User: What is the target, and where does the binder sit?

Expert: It is a bacterial protein containing a response regulatory domain. The minibinder is modelled against a partly aromatic helical surface and its neighboring loops. All structures and effects on binding here are computed estimates, not measurements.

User: The target sequence is MEIIKVMLVEDEEFWRQNITFELKQVPDIEVTIVAASKSEAFEKFCPSKVDVALVDLCLTKHQFDGLEIVKALTERNLERIIVLTSIREREIILKAFDYGTINYITKSSCKDIVASIREAYYNRVSIHSDVSNVLINELKRERKVKVLTPLEREVYDLREQGLNKKQIAQKLYKSIETIKSHLKIIKSKIN

The starting binder, our first template, is SEVELLARFVEKFLEMAKEKLRQIKEVPDLNSEKGRILISEFSGNMYMFVKNSGRLIEAILRQ

Predicted complex (target, then binder):
Amino acid sequence: MEIIKVMLVEDEEFWRQNITFELKQVPDIEVTIVAASKSEAFEKFCPSKVDVALVDLCLTKHQFDGLEIVKALTERNLERIIVLTSIREREIILKAFDYGTINYITKSSCKDIVASIREAYYNRVSIHSDVSNVLINELKRERKVKVLTPLEREVYDLREQGLNKKQIAQKLYKSIETIKSHLKIIKSKIN
Amino acid sequence: SEVELLARFVEKFLEMAKEKLRQIKEVPDLNSEKGRILISEFSGNMYMFVKNSGRLIEAILRQ
Repeated sequence: MEIIKVMLVEDEEFWRQNITFELKQVPDIEVTIVAASKSEAFEKFCPSKVDVALVDLCLTKHQFDGLEIVKALTERNLERIIVLTSIREREIILKAFDYGTINYITKSSCKDIVASIREAYYNRVSIHSDVSNVLINELKRERKVKVLTPLEREVYDLREQGLNKKQIAQKLYKSIETIKSHLKIIKSKIN
Repeated sequence: SEVELLARFVEKFLEMAKEKLRQIKEVPDLNSEKGRILISEFSGNMYMFVKNSGRLIEAILRQ
């Protein structure tokens, strides 16, 4: 039986204690490193001791400390990083995946931690339903806007936000006729 | 022992719960991003507390 070596990065003591206790009940998982801060994570990280990392993005009052940890661990060749956090903001989710996380689980879905660790270890990741729609929608958006010029993309995005032609023209400092022309071009390109 | 560990879980849960509930009380709109984050954290903490406390209680009862 292979033992999955897990690193946990979490600043809240209650959460550290409960996750560690939960994982100790599972025979195929060992928590080898526990860190309460970014600096402690960098100090303690040892590639030979870690197969999978669980990283909280909210390690201090600044939301992004955990993102820097994800990026740094990826740069140190850790392939299997799972974000475990309460943040649901679309841009933060997308940035976490850009920086190298392979899954993203909210703390309200913490019942799925053990399964997610195993999926990551065996290279059989099911993107968690907490964030799967965010990724799918971004893929769809990327495919639609790929053929657009930067100005066409700005016009498209403002229309998708609900702005009418007048509002778009005012915001971009263009005439309404220019916006009408661009909307026609956009429609022909993404259909 | 499992009894001593259970007592620590309860103590830490109460400390966390008081702080999270104080933060929730200060949020004017719980449907905001901040409100949703706080509720998500509390929900996860509650789940972990009930699950781990239950396991410790079972271990104590088997003695």

What does p.Glu33His do in the binder's second helix?

Expert: It ranks worse. Glu33 only grazes target Glu89, and the candidate has no reliable pose, so the contacts offer no explanation.

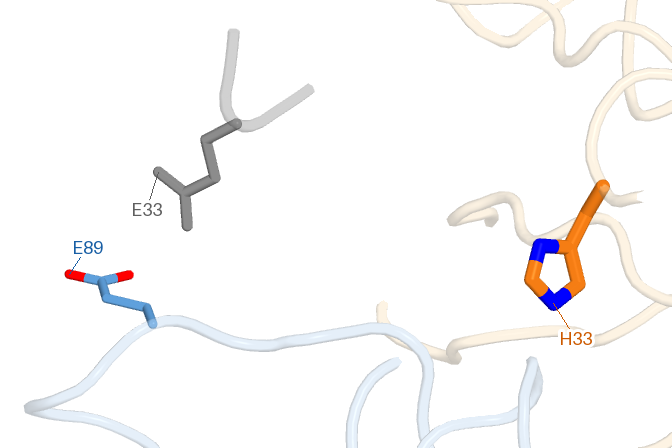
p.Glu33His laid onto the earlier pose near Glu89, with the old side chain gray, the new one orange and target residues blue. Dashes in these pictures mark polar contacts in a single prediction; the discussion ignores those that don't recur across predictions.

User: And p.Asn52Glu, in the same helix?

Expert: It is computed to be unfavorable. Asn52 hydrogen-bonds to target Asn18, including its backbone, and rests against target Phe21. Glutamate yields no dependable pose, perhaps because it is longer, charged and unable to donate a hydrogen bond.

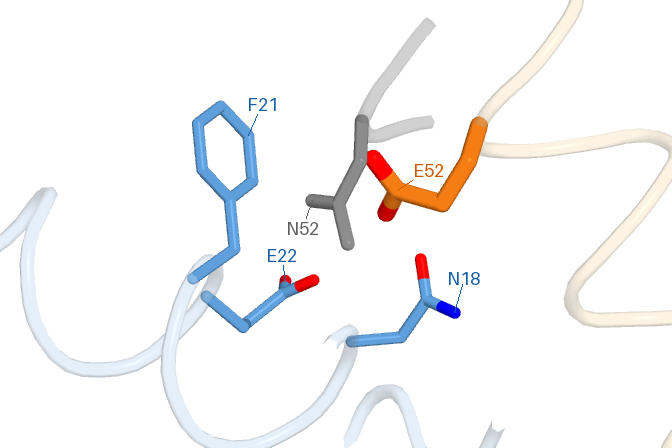
p.Asn52Glu beside target Asn18, Phe21 and Glu22.

User: What about p.Met16Ile, in the first helix?

Expert: Predicted affinity rises. Both side chains lie against target Phe14, but binder Met48 now meets that ring too, and binder Ser40 hydrogen-bonds to target Ser108. The branched side chain may seat the helices a little differently. Ile16 joins the template.

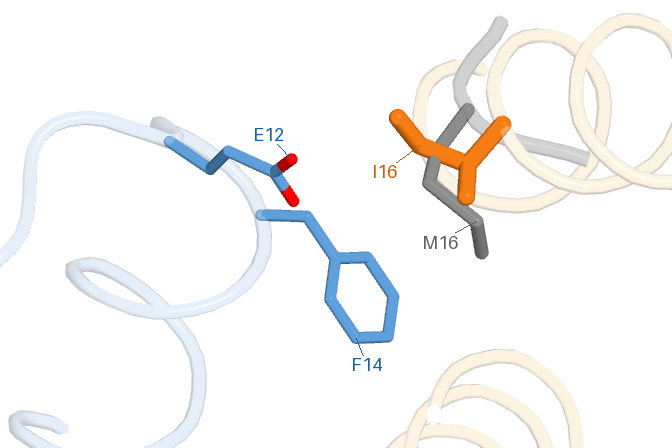
p.Met16Ile beside target Glu12 and Phe14.

User: How does p.Glu41His fare, in the second helix?

Expert: It is predicted to be very damaging. Glu41 sits against target Ser86, whereas histidine leaves the binder's placement uncertain. That lone contact hardly explains so large a loss.

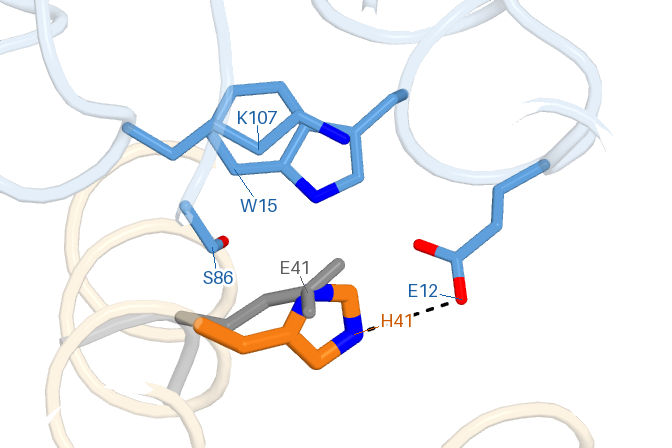
p.Glu41His among target Glu12, Trp15, Ser86 and Lys107.

User: And p.Glu41Arg?

Expert: It ranks far worse. The contact with target Ser86 again gives way to an uncertain pose, this time with the charge reversed.

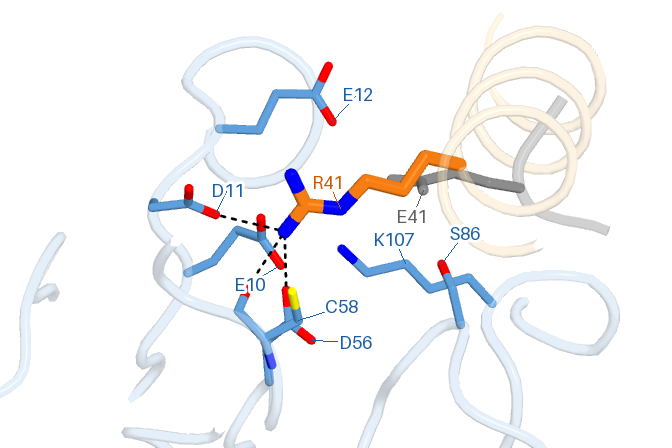
p.Glu41Arg near target Asp11, Glu12, Asp56, Ser86 and Lys107.

User: What happens with p.Phe49Ile, further along that helix?

Expert: It is predicted to be tolerated, ranking about level. Isoleucine still touches target Phe14. The binder's first helix gains contacts with target Gln17 and gives up others with target Phe21 and Phe14, possibly an even trade. The template keeps Phe49.

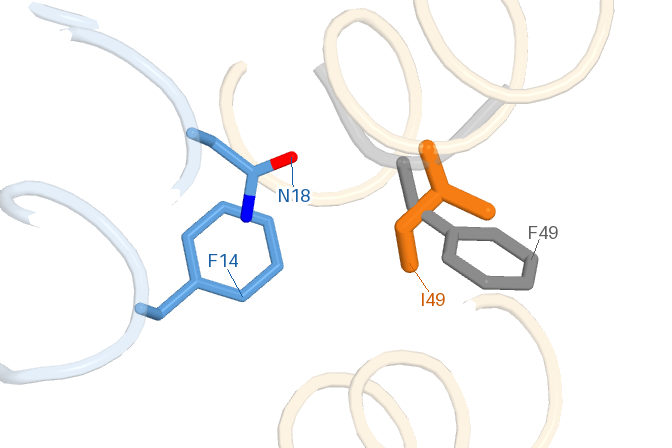
p.Phe49Ile beside target Phe14 and Asn18.

User: What about p.Glu41Lys?

Expert: Predicted affinity falls sharply, and no trustworthy pose replaces the contact with target Ser86. All three substitutes remove a negative charge, which suggests that the acid matters here.

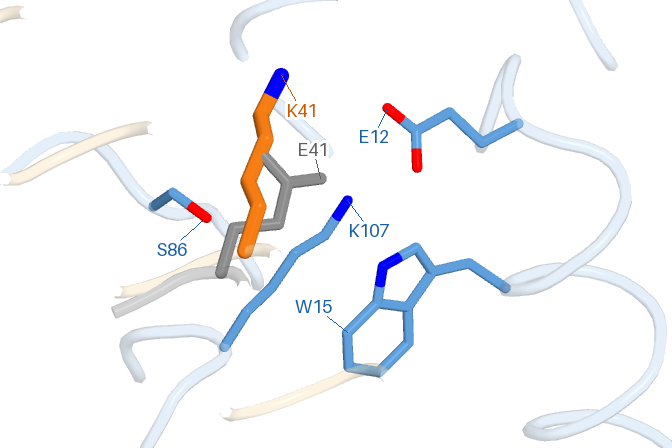
p.Glu41Lys among target Glu12, Trp15, Ser86 and Lys107.

User: And next door, p.Ser40Glu?

Expert: It is computed to be favorable. Serine's hydrogen bond to target Ser108 is exchanged for packing and a salt bridge with target Arg88. A longer, acidic side chain plausibly suits that basic loop residue. Glu40 enters the template.

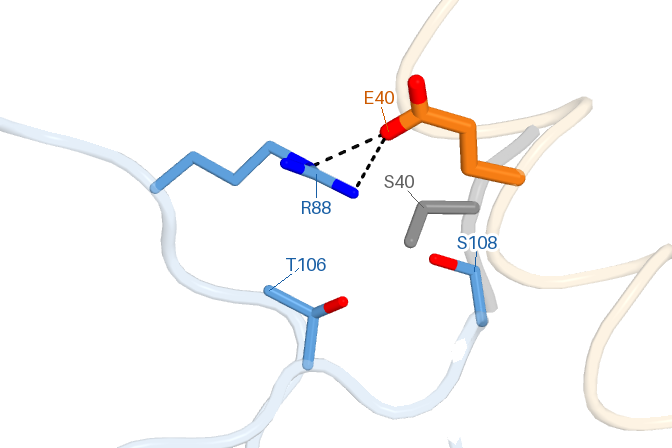
p.Ser40Glu near target Arg88, Thr106 and Ser108.

User: What does p.Glu40Gln do from there?

Expert: It is expected to hurt. Glutamine loses the salt bridge and merely brushes target Arg88 and Ser108. Since the two side chains are similar in size, charge probably accounts for glutamate's advantage.

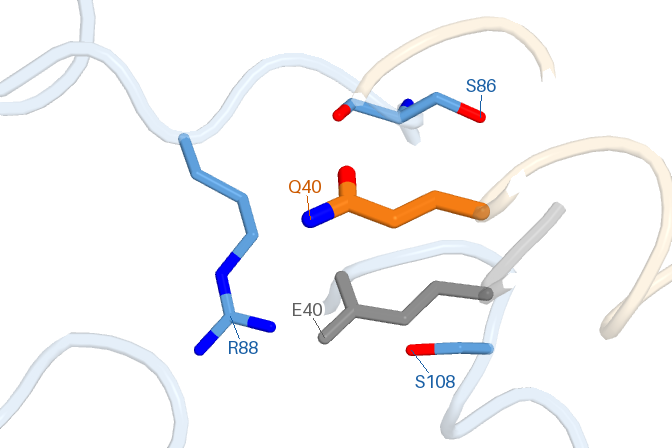
p.Glu40Gln near target Ser86, Arg88 and Ser108.

User: How about p.Asn52Ser?

Expert: It ranks much worse. Serine hydrogen-bonds to target Asn18 and Glu22 and still meets Phe21, but lacks asparagine's bond to the Asn18 backbone. Binder Leu5 and Phe9 also leave target Phe21. These losses may outweigh the contacts gained elsewhere.

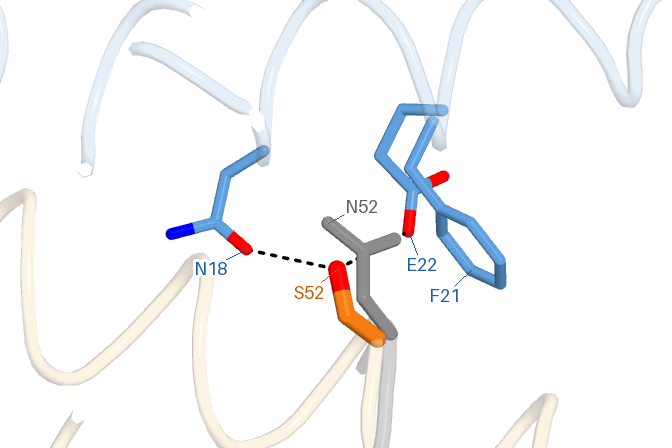
p.Asn52Ser beside target Asn18, Phe21 and Glu22.

User: And p.Lys18Gln, in the binder's first helix?

Expert: It is predicted to be strongly advantageous. Neither side chain touches the target consistently, yet the pose shifts. Binder Leu5, Leu6 and Phe9 gain packing on target Gln17, Phe21 and Phe14, respectively. Binder Lys12 loses its salt bridge to target Glu13, and binder Ile16 leaves target Phe14.

The new packing may supply the gain, though the contacts do not show why this mutation moves the binder. Gln18 is carried into the template.

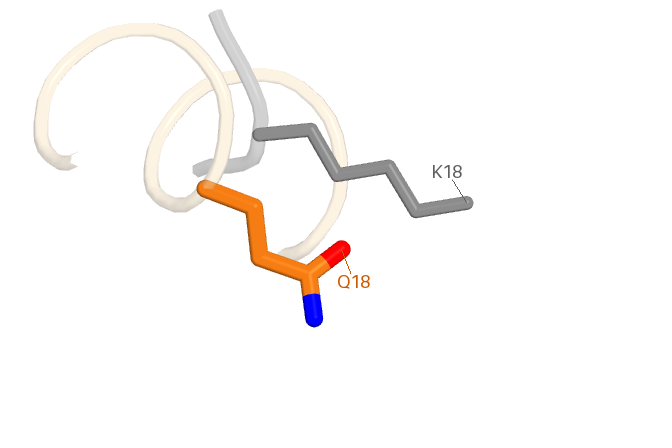
p.Lys18Gln with the old binder laid onto the new pose, and no target residue close enough to draw.

User: What about the reversion p.Ile16Met?

Expert: Predicted affinity is essentially unchanged. Ile16 now lies on target Trp15. Methionine reaches both Trp15 and Phe14, while binder Asn45 loses a hydrogen bond to target Ser108. Isoleucine's earlier edge seems to depend on context, but the template retains it.

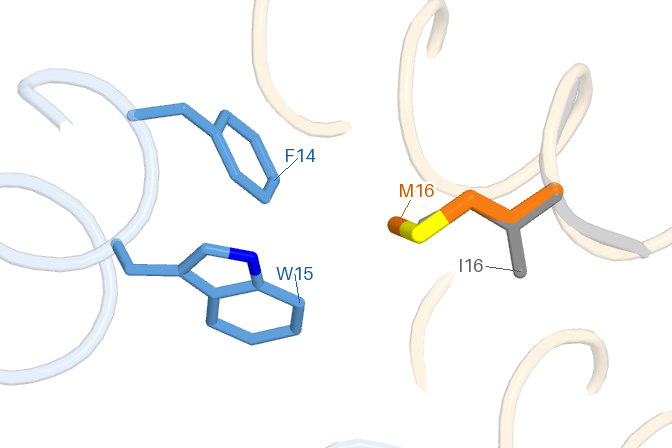
p.Ile16Met beside target Phe14 and Trp15.

User: How does p.Arg55Lys fare, late in the second helix?

Expert: It is computed to be highly unfavorable. Arg55 lies against target Phe21 and forms a salt bridge with target Glu22, whereas lysine only skims Phe21 and Gln25. The pose shifts, undoing the new packing of binder Leu5, Leu6 and Phe9. Charge alone seems insufficient, and arginine's long reach and flat tip may let it serve both partners.

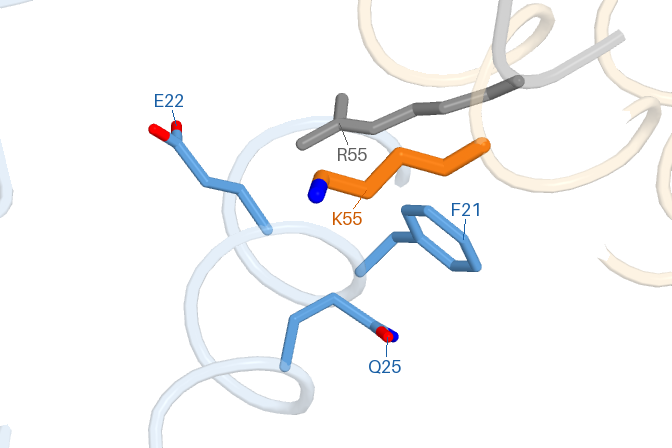
p.Arg55Lys near target Phe21, Glu22 and Gln25.

User: And the binder's p.Gln23Glu?

Expert: It ranks about the same. Neither residue makes lasting contact with the target from this first-helix position, and the template keeps Gln23.

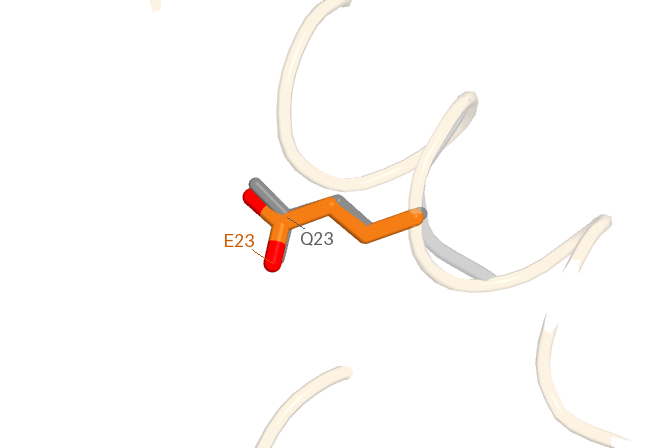
p.Gln23Glu, with no target residue close enough to draw.

User: What does p.Asn52Arg do?

Expert: Predicted affinity drops steeply. In this template, Asn52 only lightly touches target Asn18 and Glu22. Arginine hydrogen-bonds to Asn18 and meets Phe21, but the binder moves, pulling its Leu5 and Phe9 off target Gln17 and its Leu6 off target Phe21. With glutamate and serine also ranking lower, asparagine's particular size and neutral amide may be what fits.

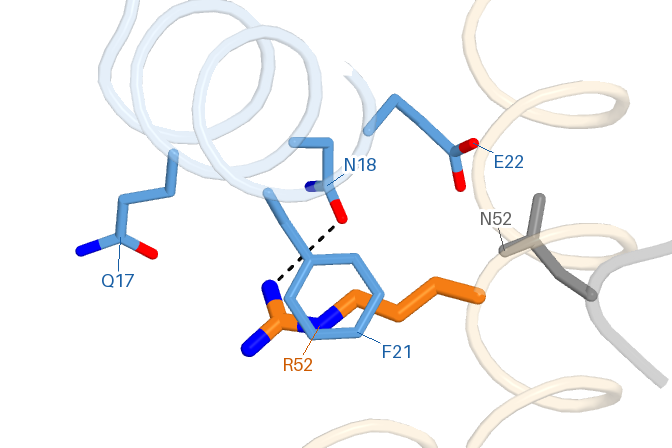
p.Asn52Arg among target Gln17, Asn18, Phe21 and Glu22.

User: And p.Gly44Phe, midway along the second helix?

Expert: It is expected to hurt. Glycine scarcely meets target Ser108, while phenylalanine presses against target Lys107, Ser108 and Cys110. However, binder Phe13 loses packing on target Cys110, and binder Glu41 on target Arg88 and Ser108. The ring may wedge the surfaces apart.

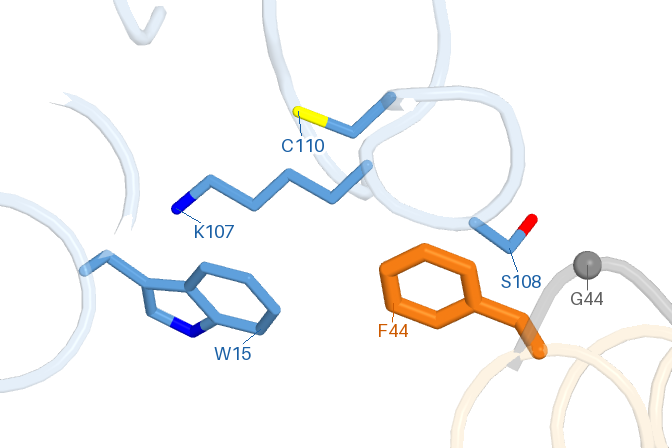
p.Gly44Phe among target Trp15, Lys107, Ser108 and Cys110.

User: Which design ranks best overall?

Expert: The template carrying p.Met16Ile, p.Lys18Gln and p.Ser40Glu ranks far above the start, with a confidently predicted interface.

Its sequence is SEVELLARFVEKFLEIAQEKLRQIKEVPDLNSEKGRILIEEFSGNMYMFVKNSGRLIEAILRQ

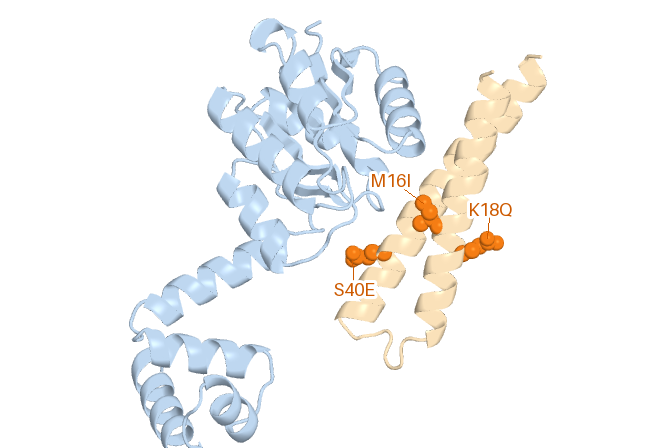
The final complex, with the target pale blue, the binder pale orange and side chains that differ from the start as orange spheres.

User: So what does this target want from a binder?

Expert: The predictions favor nonpolar side chains over the target's Phe14, Trp15 and Phe21, supplied by binder Leu6, Phe9, Phe13 and isoleucine or methionine at 16. Binder Leu5 adds packing on target Gln17, and binder Tyr47 and Met48 on target Lys111.

Charged partners flank this core. Target Glu22 pairs with binder Lys51 and Arg55, while binder Asn45 hydrogen-bonds to target Ser108. Glutamate is favored at binder positions 40 and 41, although in the final pose Glu41 holds the salt bridge to target Arg88 and Glu40 lies near the like-charged target Asp130.

The predictions also prefer asparagine at binder position 52 and, away from the interface, glutamine at 18. They disfavor histidine at 33, histidine or a positive charge at 41, a bulky ring at 44 and lysine at 55, and they weigh against adding local contacts at the expense of the surrounding packing.